Designing a minibinder against an isochorismatase-like protein

The target, an isochorismatase-like domain-containing protein from Bacteroidales: MKTLLVIDIQKELTHRAGIHKPGIFFDTVNAAIRKFREAGNTIVFIQHNSKLLEPGTHAWEIDERIDRNFIDKSIQKQHGNAFTATDLRQYLSSCGTTEVLICGMVTHQCVKATATGSVRLGYATSLLKNGHTNFHEDAAGIISRTEAALLELGVKTVDLQDINC

The starting binder, 67 residues long: MTLEDAADVIDYLAENLEFMEENGADPLEWMWLRFELEEFGDETEGVDLDEDIKEEYREAFERVQKQ

Co-folded model of the target and the binder:
């Protein structure tokens, strides 16, 4: 069973100026969500909680441009790695998940941390090409370096067309 | 929180700190990092942390406070 993790696409982050290639990012994430949903594979939305992302606030909400149904699974986290102190691992086990595809924001923070954690837990882990972004001035460089670092850990970056649902 | 979880969290926060020092960050990003370090301290209160984790936390917290 395969799971798509959609990391922290929340209004506080998505409304910041300087998001790298936001159109491609949202289109790619939504296409992956559609592919996983049509295949009957699992999708999990992750929301980060913090003093600047308080649950129930507008800032904390998943951006409405993301194709999420209100009945889709979401998991709240307080740390960069979505597996840390959450029920994500237990939930994925209940689904029989062995493979994880990761998308969301931001590239070098929660996305990188969650991909690293996923590999350490023994999941076959991939990162969605053009499915992660950040708002740094050298966003393209951060993306390239993060993808290279994750590849060294065995995390492959996969194109939307090559997703094996 | 396990010791492995604590090590992962502090490593993540230290990486963010290094990134922000090298590349610059706005005041909200510094406030965010300070809040996450405070939460780590609260969550690990009473946990028998390894000395290297404690030292990494103390160093990170001091550097953020100077911002």
């Amino acid at each position: 069973m395969k799971t798509l993790l959609v990391i922290d696409i929340q209004k506080e982050l998505t409304h910041r100026a300087g998001i790298h290639k936001p159109g491609i990012f949202f289109d790619t994430v939504n296409a992956a969500i559609r592919k996983f949903r049509e295949a009957g594979n699992t999708i999990v939305f992750i929301q980060h909680n913090s003093k600047l992302l308080e649950p129930g606030t507008h800032a904390w909400e998943i951006d409405e441009r993301i194709d999420r149904n209100f009945i889709d699974k979401s998991i709240q986290k307080q740390h960069g790695n979505a597996f840390t102190a959450t029920d994500l691992r237990q939930y994925l086990s209940s689904c029989g998940t062995t493979e994880v595809l990761i998308c969301g924001m931001v590239t070098h923070q929660c996305v990188k941390a969650t991909a690293t954690g996923s590999v350490r837990l023994g999941y076959a882990t991939s990162l969605l090409k053009n499915g992660h972004t950040n708002f740094h001035e050298d966003a393209a460089g951060i993306i390239s370096r993060t993808e290279a670092a994750l590849l060294e850990l065995g995390v492959k970056t996969v194109d939307l067309q090559d997703i094996n649902c | 929180m396990t010791l492995e979880d604590a090590a992962d969290v502090i490593d993540y926060l230290a990486e963010n700190l290094e990134f922000m020092e090298e590349n610059g960050a706005d005041p909200l990003e510094w406030m965010w990092l300070r809040f996450e370090l405070e939460e780590f301290g609260d969550e690990t209160e009473g946990v028998d942390l390894d000395e290297d984790i404690k030292e990494e936390y103390r160093e990170a917290f001091e550097r953020v406070q100077k911002q």

The site consisted largely of target loops. The binder's first helix lay against target His79, Thr84, His108 and Gln109, among others, while its second covered target His48, Lys51 and Leu52 and also reached His79. None of these binders was made or assayed, so all structures and binding effects are predictions. Each step changed the baseline, meaning the best design up to that point.

Step 1. Lysine was put in place of binder Glu39, which had no stable contact with the target. Predicted binding was greatly improved, and this design became the baseline. Lys39 hydrogen-bonded to the backbone of target Asn49 and Gln78, although binder Trp32 lost contact with target Leu13. Lysine can donate hydrogen bonds to backbone carbonyls and glutamate cannot, which probably explains the gain.

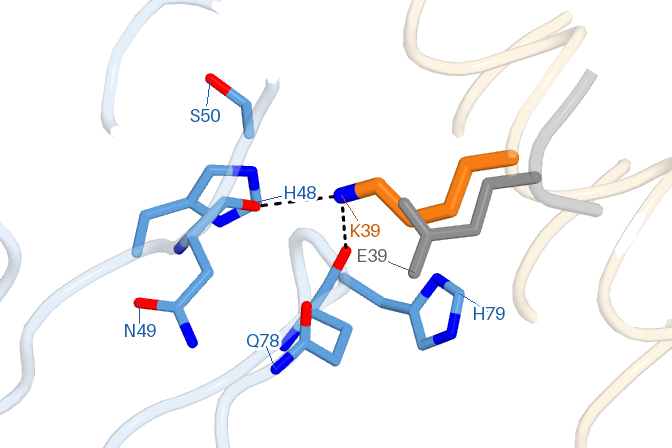
Lysine (orange) in place of binder Glu39 (gray), with target residues in blue, including Asn49 and Gln78. Dashes in these pictures mark polar contacts in a single prediction; only those that persist from model to model count as bonds in the text.

Step 2. Aspartate went in place of binder Glu43, a hydrogen-bond partner of target His79. The change was predicted to impair binding severely and was dropped. The binder no longer had a reliable placement on the target. Since the charge was the same, the shorter side chain may simply have fallen short of the histidine.

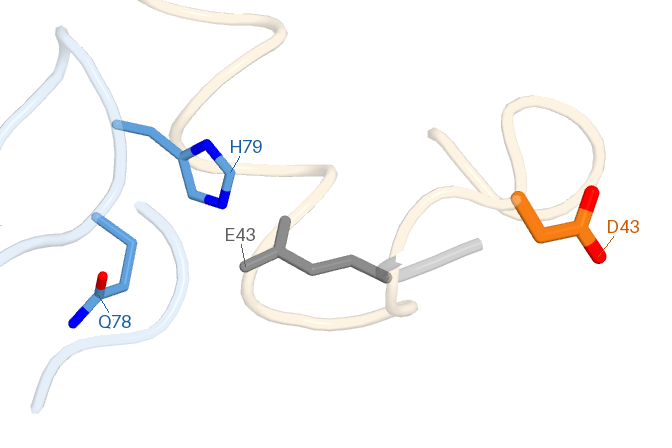
Aspartate in place of binder Glu43, overlaid on the earlier pose beside target Gln78 and His79.

Step 3. Arginine was tried in place of binder Met31, which made no lasting target contact. Predicted binding was essentially unchanged, so methionine stayed. Arg31 only grazed target Leu52, which offered its charge no partner.

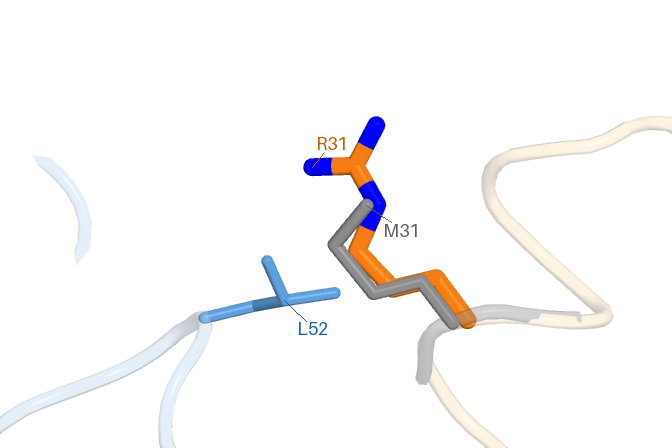
Arginine in place of binder Met31, near target Leu52.

Step 4. The binder received glutamate in place of Asp8 and tyrosine in place of Met20. Asp8 had hydrogen-bonded to target Thr84, while Met20 had no regular partner. The pair was expected to enhance affinity, and both entered the baseline. Glu8 bonded to target Asn81 as well as Thr84, Tyr20 bonded to target Gln109, and binder Glu29 came to rest on target Phe135. Glutamate's reach and tyrosine's hydroxyl could each have helped, but their effects were not separated.

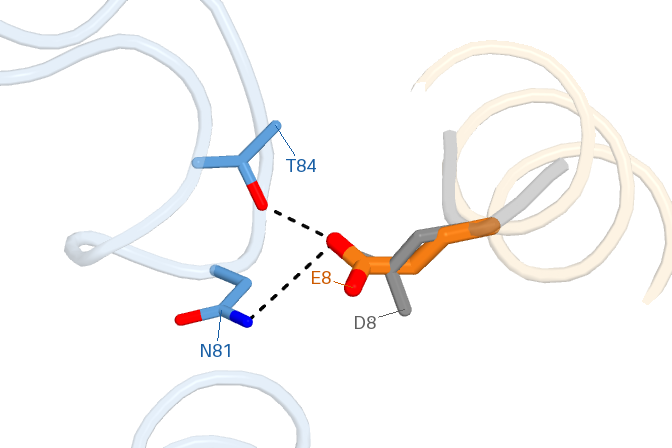
Glutamate in place of binder Asp8, with target Asn81 and Thr84.

Step 5. Glutamines went in place of binder Glu15, which formed a salt bridge with target Lys112, and Asn16, which brushed target His108 and Gln109. The changes were predicted to be tolerated without clear benefit, and the baseline stood. Gln15 lost the bridge, whereas Gln16 hydrogen-bonded to the His108 backbone and both bonded to and packed against Gln109. The loss and gain may have cancelled.

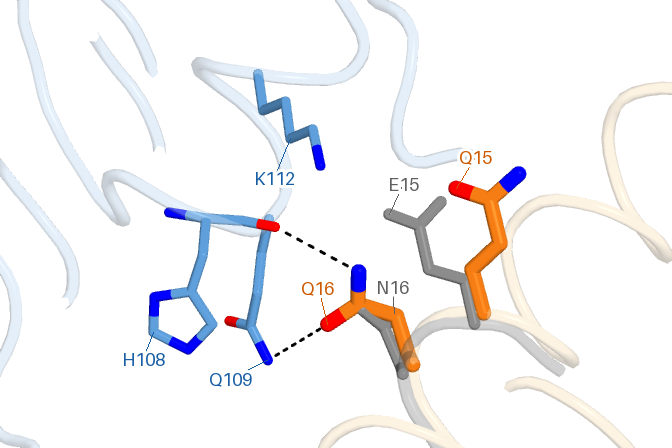
Glutamines in place of binder Glu15 and Asn16, with target His108, Gln109 and Lys112.

Step 6. Phenylalanine was put in place of binder Trp32, then only lightly touching target His48, Leu52 and Gln109. Predicted binding stayed about level, and tryptophan was retained. Phe32 packed against target Leu52 and Leu53, suggesting that either aromatic side chain suited this hydrophobic patch.

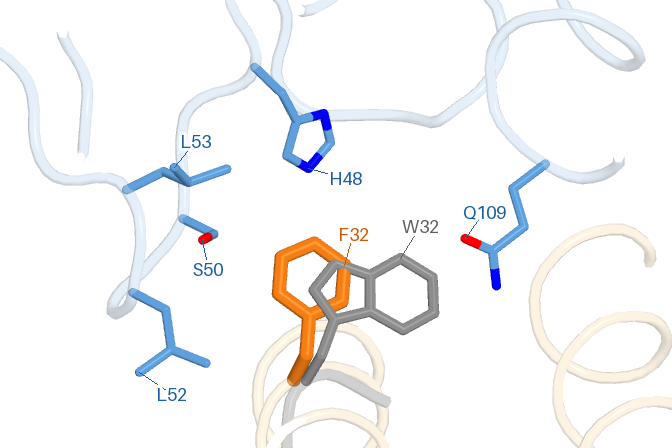
Phenylalanine in place of binder Trp32, with target His48, Leu52, Leu53 and Gln109.

Step 7. Arginine in place of binder Met31 was tried again, now that the methionine skimmed target Leu52. Predicted binding was again little changed, and arginine was not adopted. Its contact with Leu52 was equally faint, as would fit a peripheral position. Binder Asn16 gained a hydrogen bond to target Gln109, with no evident payoff.

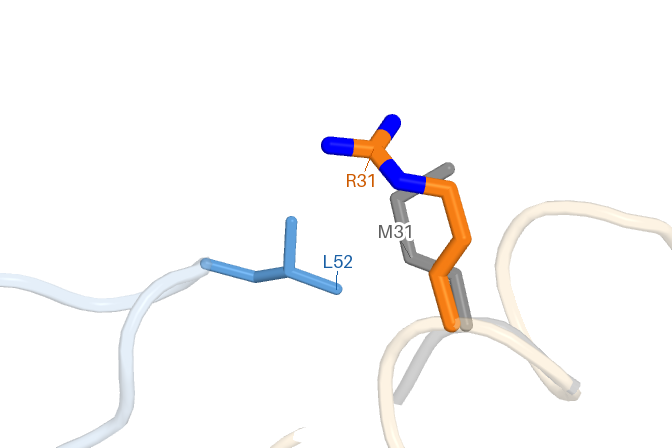
Arginine in place of binder Met31, shown with target Leu52.

Step 8. Leucine went in place of binder Phe19, which lay against target His108, His136 and Ile142. This was predicted to diminish binding sharply, so phenylalanine remained. Leu19 reached only His108, and the salt bridge from binder Glu15 to target Lys112 disappeared. Hydrophobicity alone seemed insufficient where a broad ring had spanned the surface.

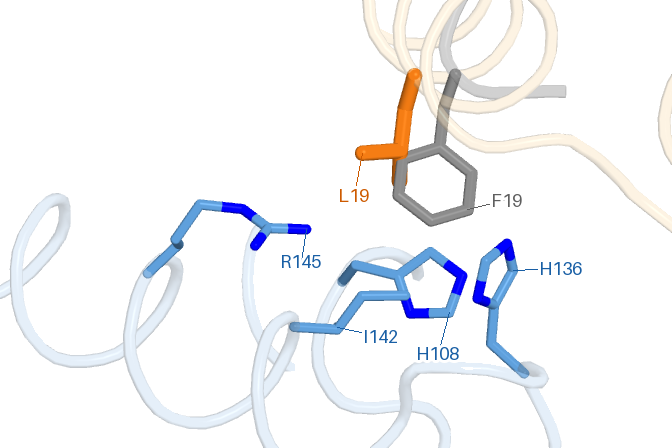
Leucine in place of binder Phe19, with target His108, His136 and Ile142.

Step 9. The binder was given tryptophan in place of Asp5 and phenylalanine in place of Glu29, residues that rested on target Thr84 and Phe135, respectively. The combination was predicted to be highly damaging and was discarded. Trp5 still touched Thr84, Phe29 packed against target Val106, Gln109 and Phe135, and binder Met31 settled on target Leu52. However, binder Met1 lost target His79, binder Phe19 lost target His136, and binder Glu36 lost its hydrogen bond to target His48. One or both bulky rings may have nudged the binder out of position.

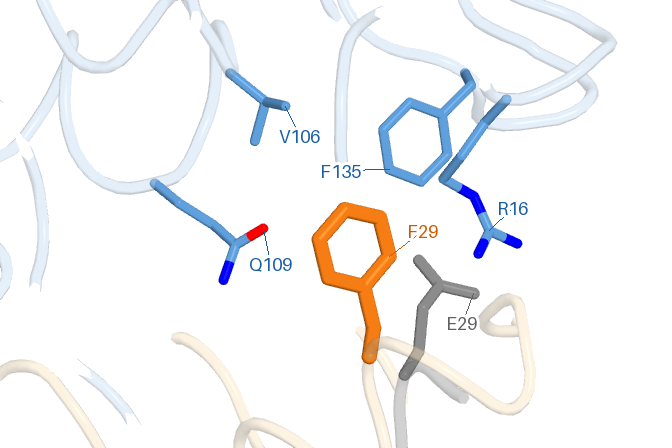
Phenylalanine in place of binder Glu29, with target Val106, Gln109 and Phe135.

Step 10. Valine went in place of binder Glu8, which bonded to target Asn81 and Thr84, and phenylalanine in place of binder Met31, at the fringe of target Leu52. Predicted binding was greatly reduced, and neither was kept. No trustworthy binding arrangement emerged. Valine's inability to make the side-chain hydrogen bonds was a plausible cause, though Phe31 could have contributed.

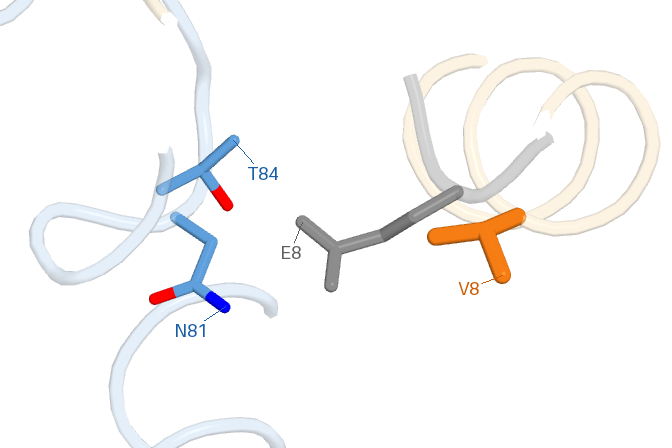
Valine in place of binder Glu8, overlaid on the earlier pose near target Asn81 and Thr84.

Step 11. Tryptophan was tried in place of binder Glu38, the salt-bridge partner of target Lys51. It was expected to reduce affinity substantially, and glutamate stayed. The binder's position became uncertain, perhaps because Lys51 had lost its countercharge or because the ring did not fit.

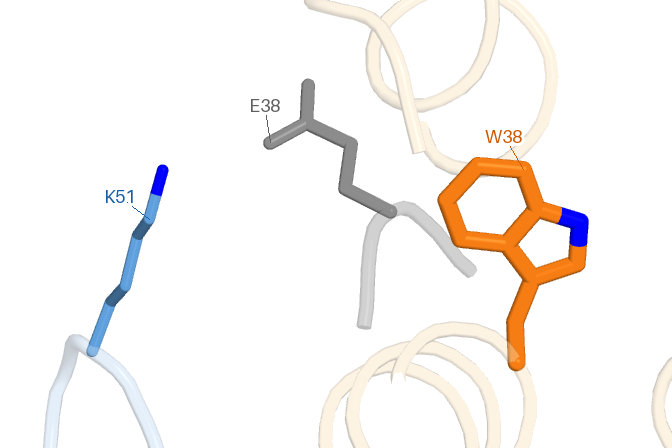
Tryptophan in place of binder Glu38, superimposed on the earlier pose beside target Lys51.

Step 12. The binder received lysine in place of Glu8 and leucine in place of Glu36. The former glutamate had hydrogen-bonded to target Asn81 and Thr84, the latter to target His48. A steep fall in binding was predicted, and the baseline held. The complex could not be modelled with confidence. Both changes removed hydrogen-bond acceptors, so either or both could have been responsible.

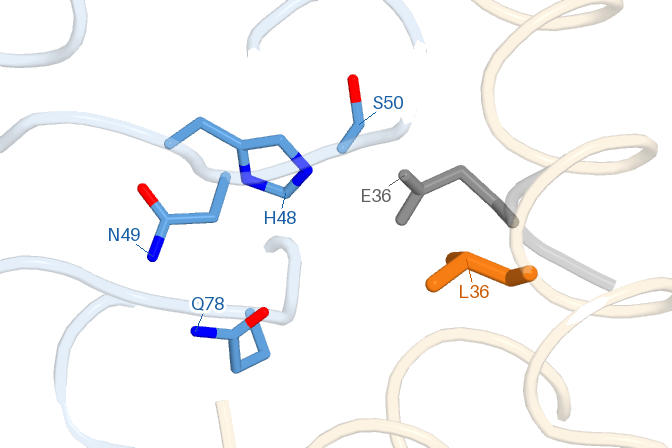
Leucine in place of binder Glu36, laid onto the earlier pose with target His48, Asn49, Ser50 and Gln78.

Step 13. Phenylalanine went in place of binder Asn23, which made glancing contact with target His136 and Arg145. The change was predicted to impair binding heavily and was set aside. No dependable pose was found. Losing such faint contacts would hardly explain this, but a rigid ring may have crowded this polar edge.

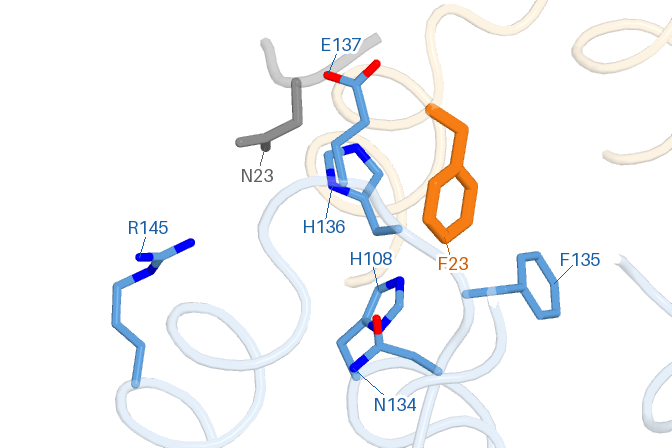
Phenylalanine in place of binder Asn23, overlaid on the earlier pose near target His136 and Arg145.

Step 14. Valine was put in place of binder Glu8 and leucine in place of binder Glu38, the partners of target Asn81 and Thr84 and of target Lys51, respectively. Predicted binding was much reduced, so both glutamates remained. Val8 scarcely reached Asn81 and Thr84, Leu38 found no consistent partner, and binder Glu36 lost its bond to target His48. Nonpolar side chains apparently could not replace these polar links, though the cost of each change was unknown.

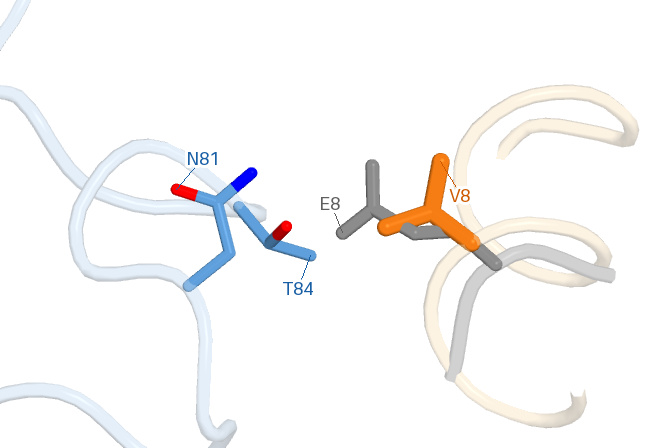
Valine in place of binder Glu8, with target Asn81 and Thr84.

Step 15. Tryptophan went in place of binder Leu28, which packed against target Arg16 and Leu52. This was predicted to boost binding and was carried into the baseline. Trp28 kept those contacts, extended to target Glu12, Leu13 and Phe135, and hydrogen-bonded to Glu12. Binder Met31 and Trp32 also packed against target Leu52, and Trp32 against target His48. The indole probably filled space that leucine had left open, while its NH suited the nearby acid.

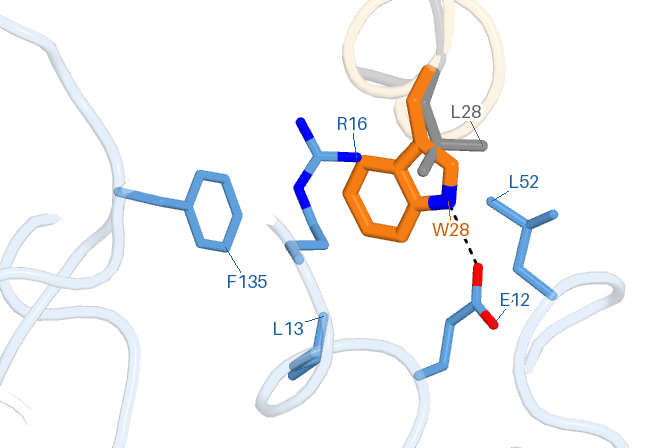
Tryptophan in place of binder Leu28, with target Glu12, Leu13, Arg16, Leu52 and Phe135.

Step 16. The binder was given isoleucine in place of Tyr20, which bonded to target Gln109, and glutamate in place of Asp26, which formed a salt bridge with target Arg16. The pair was predicted to diminish binding and was not kept. Neither new residue held a stable contact. Binder Trp28 also lost target Glu12, and binder Asn23 lost a backbone hydrogen bond to target His136. The missing hydroxyl, the longer acid in the binder's loop, or both may have loosened this region.

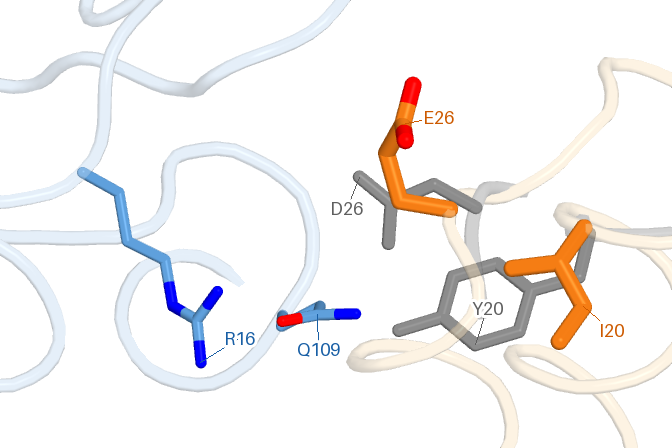
Isoleucine and glutamate in place of binder Tyr20 and Asp26, with target Gln109 and Arg16.

Step 17. Alanine went in place of binder Leu3, which had no persistent target contact, and glutamate in place of binder Asn23, whose backbone bonded to target His136. Predicted binding was practically unchanged, and the baseline was retained. Ala3 likewise found no partner, while Glu23 preserved the backbone bond and leaned on His136. A flexible polar side chain seemed to fit where phenylalanine had not.

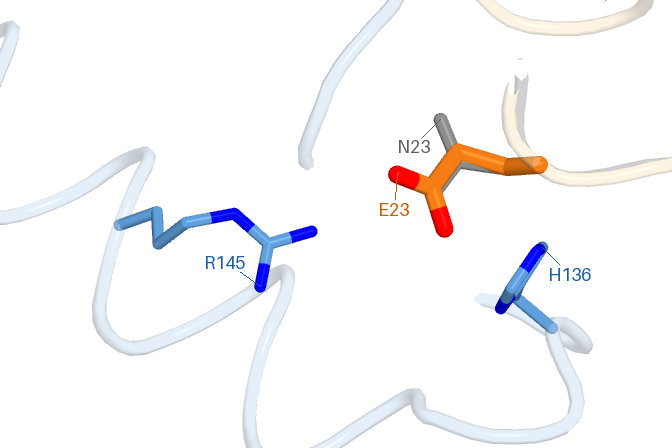
Glutamate in place of binder Asn23, with target His136 and Arg145.

The best design overall came from step 15. It carried Glu8, Tyr20, Trp28 and Lys39, had a confidently modelled interface, and was predicted to bind far better than the starting binder.

Its sequence: MTLEDAAEVIDYLAENLEFYEENGADPWEWMWLRFELEKFGDETEGVDLDEDIKEEYREAFERVQKQ

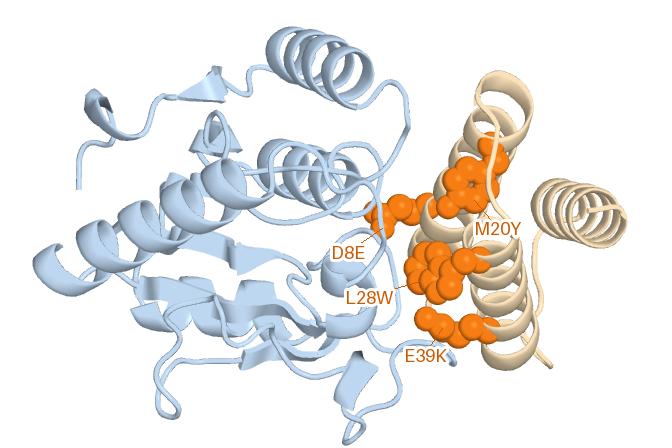
The final complex, with the target pale blue, the binder pale orange and the side chains that differ from the start as orange spheres.

For this target, the predictions favored aromatic packing combined with well-placed polar groups. Binder position 19 preferred phenylalanine against target His108, His136 and Ile142, position 28 preferred tryptophan beside target Glu12 and Phe135, and position 32 accepted either ring near target Leu52. Among the binder's polar residues, single changes supported Lys39 for the backbone of target Asn49 and Gln78, Glu43 for target His79, and Glu38 for target Lys51. Support for binder Glu8, Tyr20, Asp26 and Glu36 was less direct, coming only from paired changes.

The predictions argued against shrinking binder Phe19 or Glu43, trading bonded glutamates for hydrophobic residues, placing phenylalanine at position 23, or adding rings at positions 5 and 29 together. Extra bulk was favored where, as at position 28, it added contacts while leaving the existing polar links intact.